Engineer: The target is Protein LURP-one-related 7 from Arabidopsis thaliana: MADSETPYHPDPEDLRRIPVDLFASKKLPGLSSGDLGFADSSEHLVFILRKSSSSLKSLLDSSGVPLFSISRLHNGVWELHKGDVEKRKDLVLTVKRTSKRFSKTESEVSFAGESSENLVIKGVPFQKSCTIYSQDSIVAQTSLMYKLRQIYVGRSKFRLTIFPGSIDHSLVVAMVAIFLQG

The starting binder is a nanobody: ELQLVESGGGLVQAGGSLTVSCAASGFTFDDYAMGWSRQAPGKERELVAGITSGGSTYYADTVKGRFTISRDNAKNTLYLQMNSLKPEDTAMYYCAKDEYFGEWSSFDYWGQGTQVTVSG

Co-folded model of the target and the binder:
Amino acid sequence: MADSETPYHPDPEDLRRIPVDLFASKKLPGLSSGDLGFADSSEHLVFILRKSSSSLKSLLDSSGVPLFSISRLHNGVWELHKGDVEKRKDLVLTVKRTSKRFSKTESEVSFAGESSENLVIKGVPFQKSCTIYSQDSIVAQTSLMYKLRQIYVGRSKFRLTIFPGSIDHSLVVAMVAIFLQG
Amino acid sequence: ELQLVESGGGLVQAGGSLTVSCAASGFTFDDYAMGWSRQAPGKERELVAGITSGGSTYYADTVKGRFTISRDNAKNTLYLQMNSLKPEDTAMYYCAKDEYFGEWSSFDYWGQGTQVTVSG
Repeated sequence: MADSETPYHPDPEDLRRIPVDLFASKKLPGLSSGDLGFADSSEHLVFILRKSSSSLKSLLDSSGVPLFSISRLHNGVWELHKGDVEKRKDLVLTVKRTSKRFSKTESEVSFAGESSENLVIKGVPFQKSCTIYSQDSIVAQTSLMYKLRQIYVGRSKFRLTIFPGSIDHSLVVAMVAIFLQG
Repeated sequence: ELQLVESGGGLVQAGGSLTVSCAASGFTFDDYAMGWSRQAPGKERELVAGITSGGSTYYADTVKGRFTISRDNAKNTLYLQMNSLKPEDTAMYYCAKDEYFGEWSSFDYWGQGTQVTVSG
């Protein structure tokens, strides 16, 4: 019998089999003014979104190291590149709005390079509402926190639930950030 | 400093149309989501319409299909085109600025408002 008395610590892939909640807020411990933080349920920062301009933002890790740059092209397409805004590396994905009916918006995510899955994002950006789909499956979904805030008092502005899958959490956060901007 | 100045209100007959506008200054207008709220006498203030920095819109059910929000980032101006006006649309209309990725219920209200009165 393999070491069943020792607590099992799943590898990173096994940890992705349970949903993860991140809480977006502008008021978190260690967060600089003007930044939007994504924190775990204990309010420990996981990602930081920092604006350089209306069309250029950085997604940073909890230590402030640049992971991605987010840029908007004048044709309304968004691009995500590895690296900082000043030293952008490879293109990772693009996001393009494909439908807008009244308040509802749909966008398509296309990954760079080889022909990989496209994702679809649907929601109402102004209300911080979005759901990311891979075919029939939900990759991630935001929840409106104003109801929870009024009942259970929290400092997070919205909750992002990331469901188990192969997509890196930093990419999910970047896609959400892009979609909610419009 | 930061200013939001509403204009274009007035008296209009039911079924009529009116456009209100909001001139913004003192901040980088195109970085922020903007919105219109309204308050009728004796009523709570309600969000009427909103628009993100990227142009995605939101409308309250009571105005959907009749009102159109838009923005001109080059002129730092927010608009609300109101068609098919009803007496229940009578209210003071306020321009509001939302923080970047802020809670939508926490709009900053900086303007004095513009009165829209619908008769008949």

Where is the site?

Analyst: It spans target strands bearing L36, L49, K51, K57 and R72, loops including P125 to K128 and R155 to K157, and the chain's end around Q181. Numbering is sequential along each chain, without an antibody scheme. All complexes here are modeled, and the binding outcomes are predicted from them rather than measured.

Engineer: The starting binder is our reference until a variant improves on it. It has no reliable pose, and so no assignable contacts. What does F101T/E103G/W104E do in CDR3?

Analyst: It is computed to be unfavorable. The pose remains uncertain, so contacts cannot explain the loss.

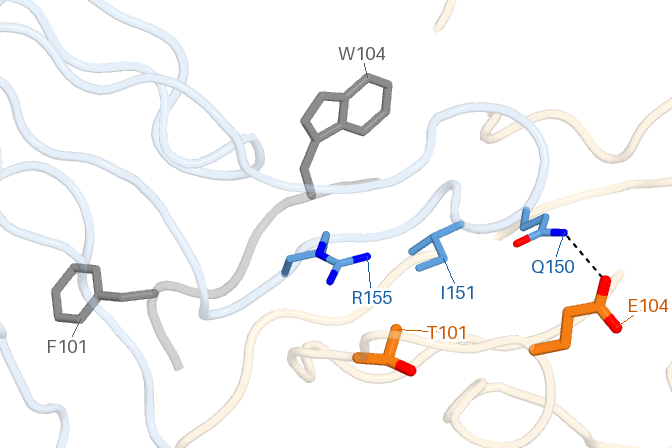
F101T and W104E near target Q150, I151 and R155, with the old binder overlaid on the new pose, old side chains gray, new ones orange and target residues blue. These views use one predicted model apiece and draw its polar contacts as dashes; the text counts only contacts that most of the models share.

Engineer: What about T52I/G54N/F101L, spanning CDR2 and CDR3 of the same unplaced binder?

Analyst: A predicted loss, so the reference stays. Again, no dependable pose emerges to suggest why.

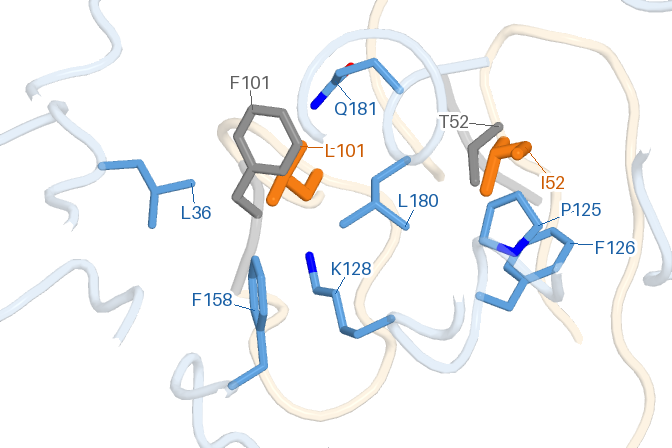
F101L and T52I with target L36, P125, F126, K128 and Q181.

Engineer: And K97A/Y100L/S106D, all in the starting CDR3?

Analyst: This is a predicted gain and becomes the reference. Binder L100 rests against target K26, L36 and K57, binder D106 grazes target K157, and binder A97 has no lasting contact. Removing a positive charge and adding a negative one may suit this lysine-rich surface, but no swap is isolated.

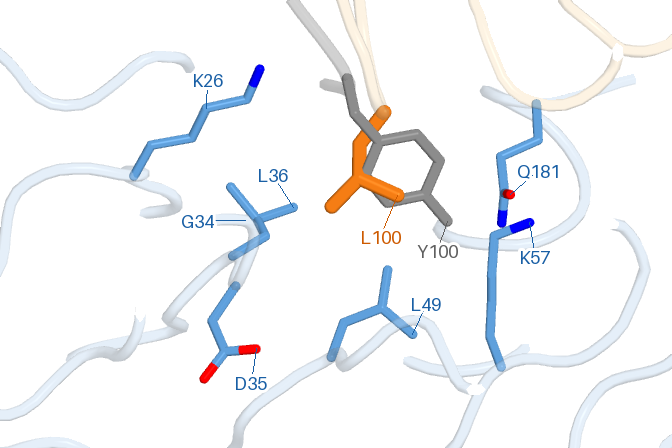
Y100L with target K26, L36, L49 and K57.

Engineer: E99Q/L100Y replaces that leucine, along with a glutamate that forms a salt bridge to target K51. How does it fare?

Analyst: The pair is computed to be favorable and is carried forward. Binder Q99 hydrogen-bonds to the backbone of target G34. Binder Y100 lies against target G34, D35, L36, L49 and K57, hydrogen-bonding to the G34 and L49 backbones. Elsewhere, binder F101 gains contact with target F158. A ring with a polar group probably fits this patch better than leucine, which suggests that the earlier gain did not come from removing tyrosine.

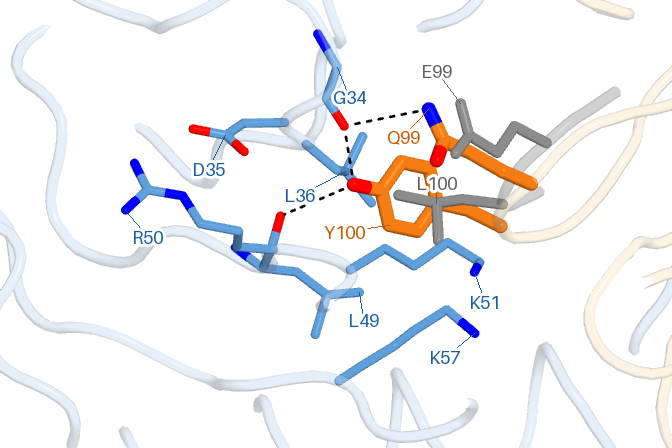
L100Y and E99Q with target G34, L36, L49, K51 and K57.

Engineer: Binder Q99 has that backbone bond, E103 forms a salt bridge to target K128, and binder D106 brushes target K26 and K128. What does Q99S/E103D/D106E do?

Analyst: It is predicted to be neutral and is not kept. Binder S99 and D103 only skim the target, and E106 makes no stable contact. The hydrogen bond and salt bridge both disappear, so they seem to contribute little here.

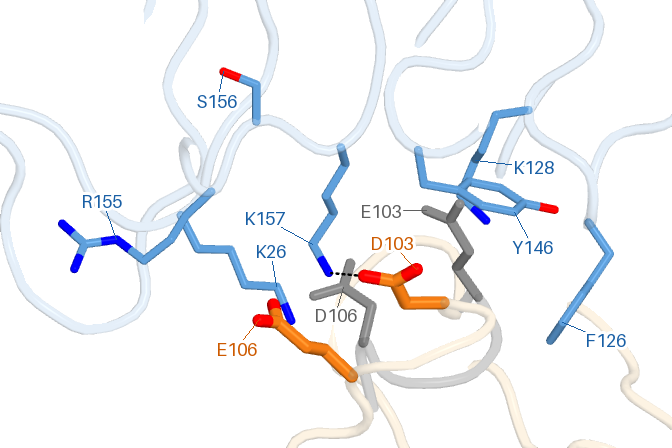
E103D and D106E with target K26, F126, K128 and K157.

Engineer: Q99Y/Y100L/S105T changes both residues that bond to target G34, plus a serine with no regular partner. What is the result?

Analyst: A slight predicted loss. Binder Y99 contacts target G34 and K51, and its backbone bonds to target K26. Binder L100 still meets target L49 and K57, but lacks tyrosine's hydrogen bonds and wider coverage, while binder T105 remains unengaged. The smaller side chain at 100 is a plausible cause, though the swaps come together.

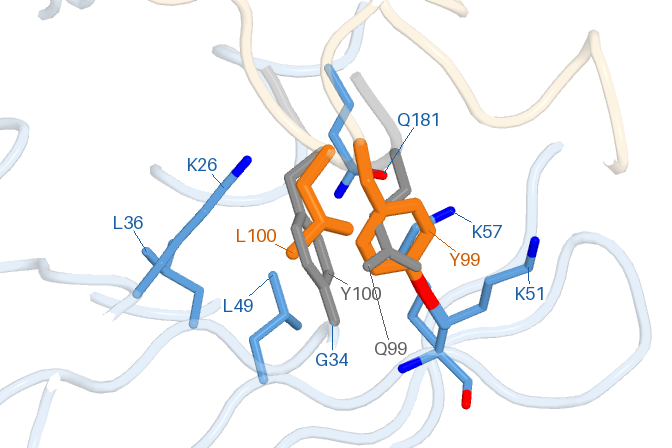
Y100L and Q99Y with target K26, G34, L49, K51 and K57.

Engineer: Consider F27R/G35A/S53E/Y100W/E103Y. Binder F27 and G35 in CDR1 have no persistent contacts, and S53 in CDR2 hydrogen-bonds to target R72 and Q181. Binder Y100 covers the patch around target L36, and binder E103 pairs with target K128. What happens?

Analyst: The set is computed to be favorable and becomes the reference. Binder E53 forms salt bridges with target K57 and R72, keeping a backbone bond to target Q181. Binder W100 spreads across target K26, L36, L49, R50, K51, K57 and Q181, and still bonds to the target G34 backbone. Binder Y103 leans on target K128 and R155. In CDR1, R27 has no stable partner and A35 just reaches target F126.

The acid plausibly complements its basic neighbors, while the broad indole can cover both leucines and the hydrocarbon stems of lysines. Neither can be credited alone.

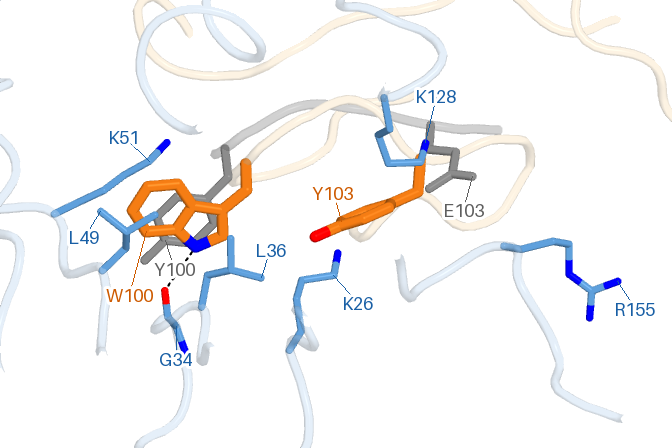
Y100W and E103Y with target K26, G34, L36, L49, K128 and R155.

Engineer: Binder W104 lightly touches target Q127 and R155, while binder S105 holds no contact. What comes of W104P/S105W?

Analyst: The prediction is essentially unchanged, and the reference stays. Binder P104 is unengaged, and W105 settles against target Y146 and R155. Binder E53 loses its salt bridge to target R72, so gains and losses may cancel.

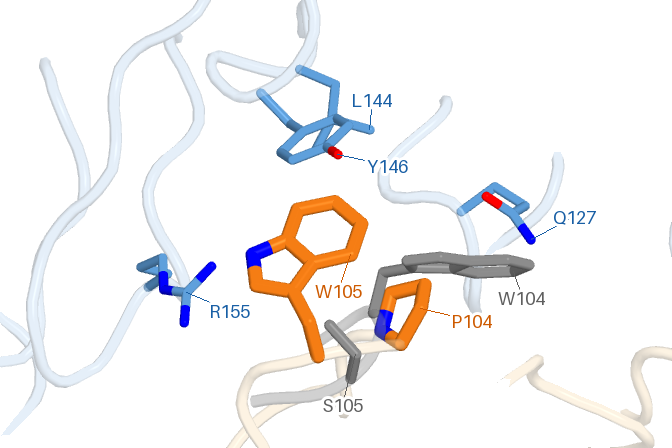
S105W and W104P with target Q127, L144, Y146 and R155.

Engineer: And W104D/S105W, replacing the same loosely involved pair?

Analyst: Computed to be neutral as well. Binder D104 finds no steady partner, and W105 now meets target K147 and R149. Binder D98 gains a salt bridge to target K157, while binder Y103 loses its packing against target K128, possibly another even trade.

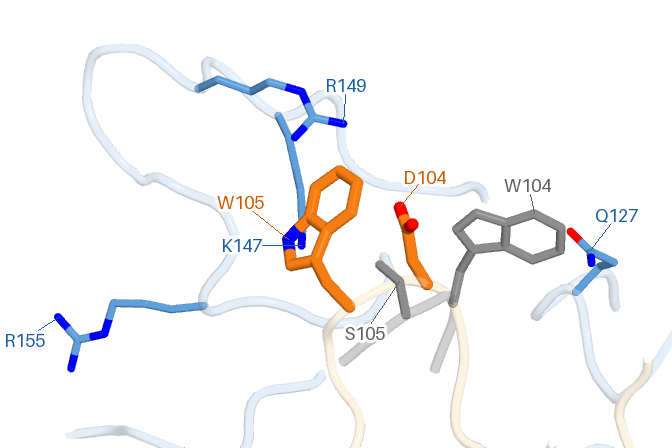
S105W and W104D with target Q127, K147, R149 and R155.

Engineer: In CDR2, the backbone of G55 hydrogen-bonds to target K100. What does G55H do?

Analyst: It makes no clear predicted difference and is not kept. Histidine preserves the bond, which needs no particular side chain. Binder Y58 gains a hydrogen bond to target Q127, but binder E53 loses its bridge to target R72.

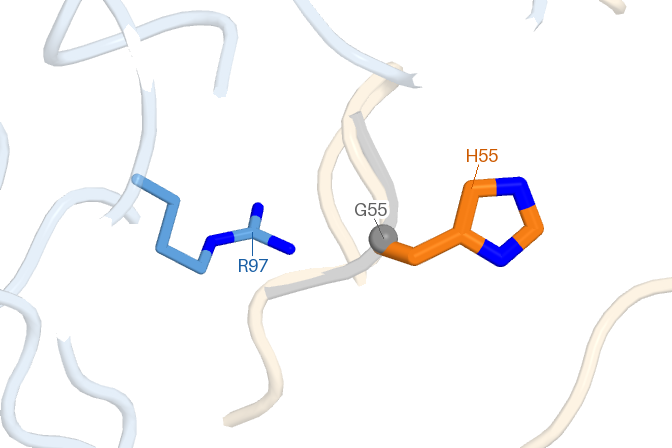
G55H with target R97.

Engineer: How about W104S/S105W, again replacing the tryptophan that grazes target Q127 and R155, and its idle neighbor?

Analyst: It is predicted to be level with the reference, which stays. Binder S104 has no lasting contact, and W105 lies against target V153. That tryptophan finds different partners in each variant without a gain, suggesting that it has no specific pocket to fill.

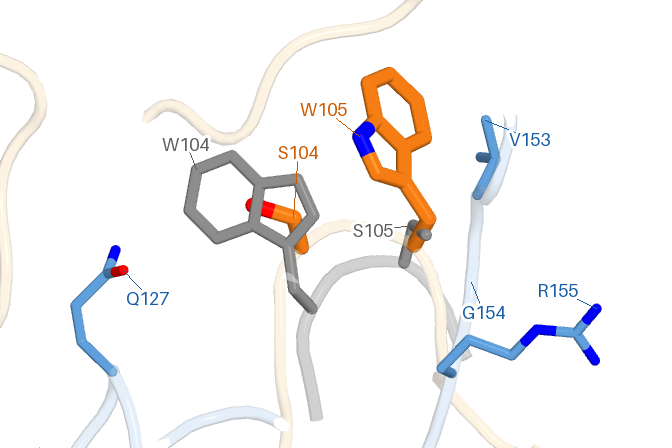
S105W and W104S with target Q127, V153, G154 and R155.

Engineer: Y103T replaces the ring resting on target K128 and R155. What follows?

Analyst: No appreciable predicted change, so tyrosine stays. Threonine only brushes target F126, K128 and K157. Since this swap stands alone, the ring's packing appears dispensable.

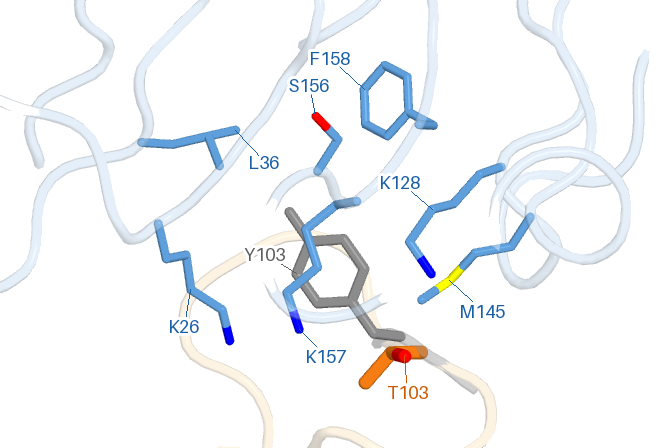
Y103T with target K128, S156, K157 and F158.

Engineer: Binder G102 makes glancing contact with target F126 and K128, and binder D108 has a salt bridge to target K26. What about G102M/D108E?

Analyst: A slight predicted gain, making this the reference. Binder M102 nestles against target L36, S156, K157 and F158, while binder E108 has no stable contact. Binder Y58 gains contacts with target S103 and Q127, and the backbones of binder D31 and Q99 release target K51. Flexible, nonpolar methionine may fill space that glycine leaves empty, outweighing the lost bridge, although its effect is not isolated.

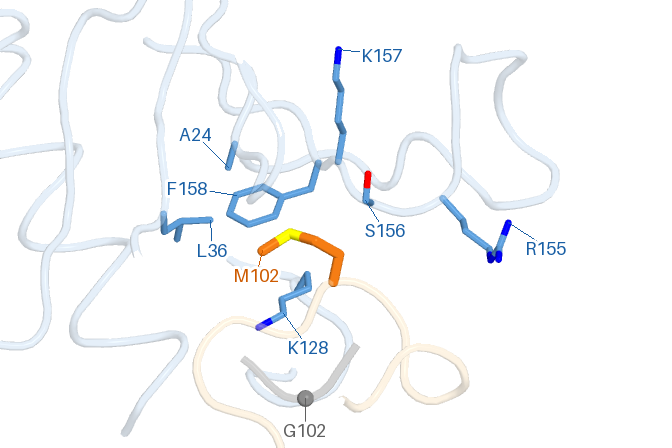
G102M with target A24, L36, S156, K157 and F158, with the old binder overlaid on the new pose.

Engineer: Binder S56 touches target P125 and hydrogen-bonds to target T105 and the G182 backbone. Binder T57 touches target K100 and bonds to the backbone of target F102. How does S56N/T57E fare?

Analyst: It is computed to be about even and is not kept. Binder N56 retains serine's contacts and adds target K100. Binder E57 bonds to that lysine through its backbone but loses the bond to target F102. Binder E53 also gives up its bridge to target R72, perhaps offsetting the additions.

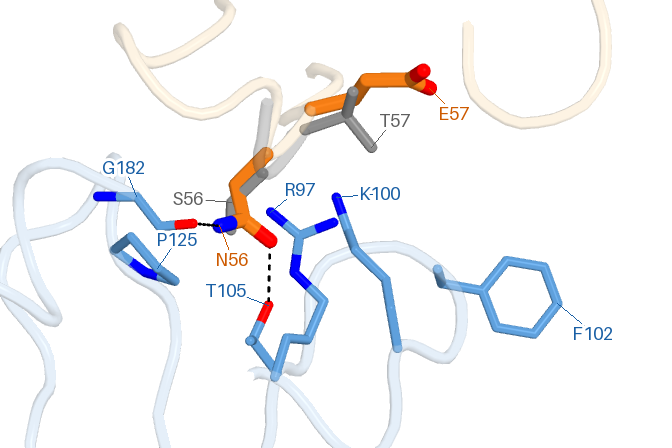
S56N and T57E with target K100, F102, T105, P125 and G182.

Engineer: Binder A33 in CDR1 skims target F126. Binder F101 lies against target F126 and K128, with a backbone bond to the latter. What does A33Y/F101M do?

Analyst: It is computed to be unfavorable. Binder M101 keeps the same partners, and Y33 contacts target L180 and Q181 and bonds to their backbones. However, binder D30 and E53 lose contacts with target R72, and binder T52 with target P125. The bulky tyrosine may displace its neighbors, or methionine may replace the aromatic ring poorly. The contacts do not settle which.

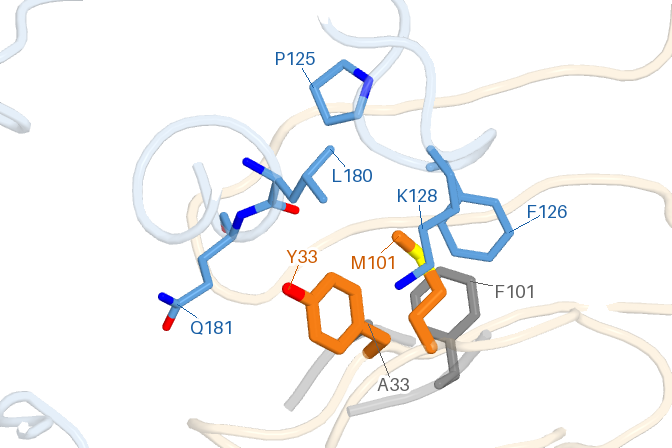
F101M and A33Y with target P125, F126, K128, L180 and Q181.

Engineer: Which design is best overall?

Analyst: The one carrying F27R/G35A/S53E/K97A/E99Q/Y100W/G102M/E103Y/S106D/D108E, a large predicted gain over the start, with a confidently modeled interface: ELQLVESGGGLVQAGGSLTVSCAASGRTFDDYAMAWSRQAPGKERELVAGITEGGSTYYADTVKGRFTISRDNAKNTLYLQMNSLKPEDTAMYYCAADQWFMYWSDFEYWGQGTQVTVSG

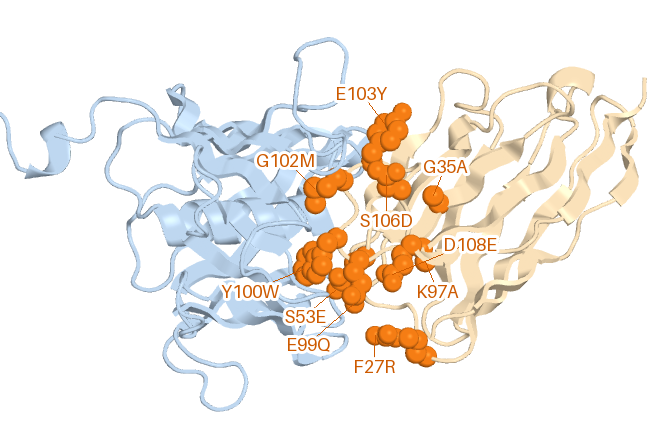
The final complex, with the target pale blue, the binder pale orange and side chains that differ from the start as orange spheres.

Engineer: What does this target want from a binder?

Analyst: The predictions favor a hydrophobic CDR3 core with acids around it. That means a large aromatic able to donate a hydrogen bond at binder position 100, against target G34, L36 and L49. It also means retaining binder F101 against target F126 and K128 and, more tentatively, placing methionine at binder 102 beside target L36 and F158. Binder L47, T52, Y58 and F107 also gather around target F126.

CDR2 supplies backbone hydrogen bonds, notably to target Q181, and its E53 pairs with target K57 and R72. Binder D31, D98 and D106 pair with target K51, K26 and R155, respectively. Every gain comes from combined swaps, so these individual preferences are inferences.

The predictions show little preference among the residues tried at binder positions 55 to 57 and 103 to 105, where extra contacts alone bring no gain. They lean against shrinking position 100 to leucine in an established pose, and against the combinations that replace F101, including the one that adds bulk at 33.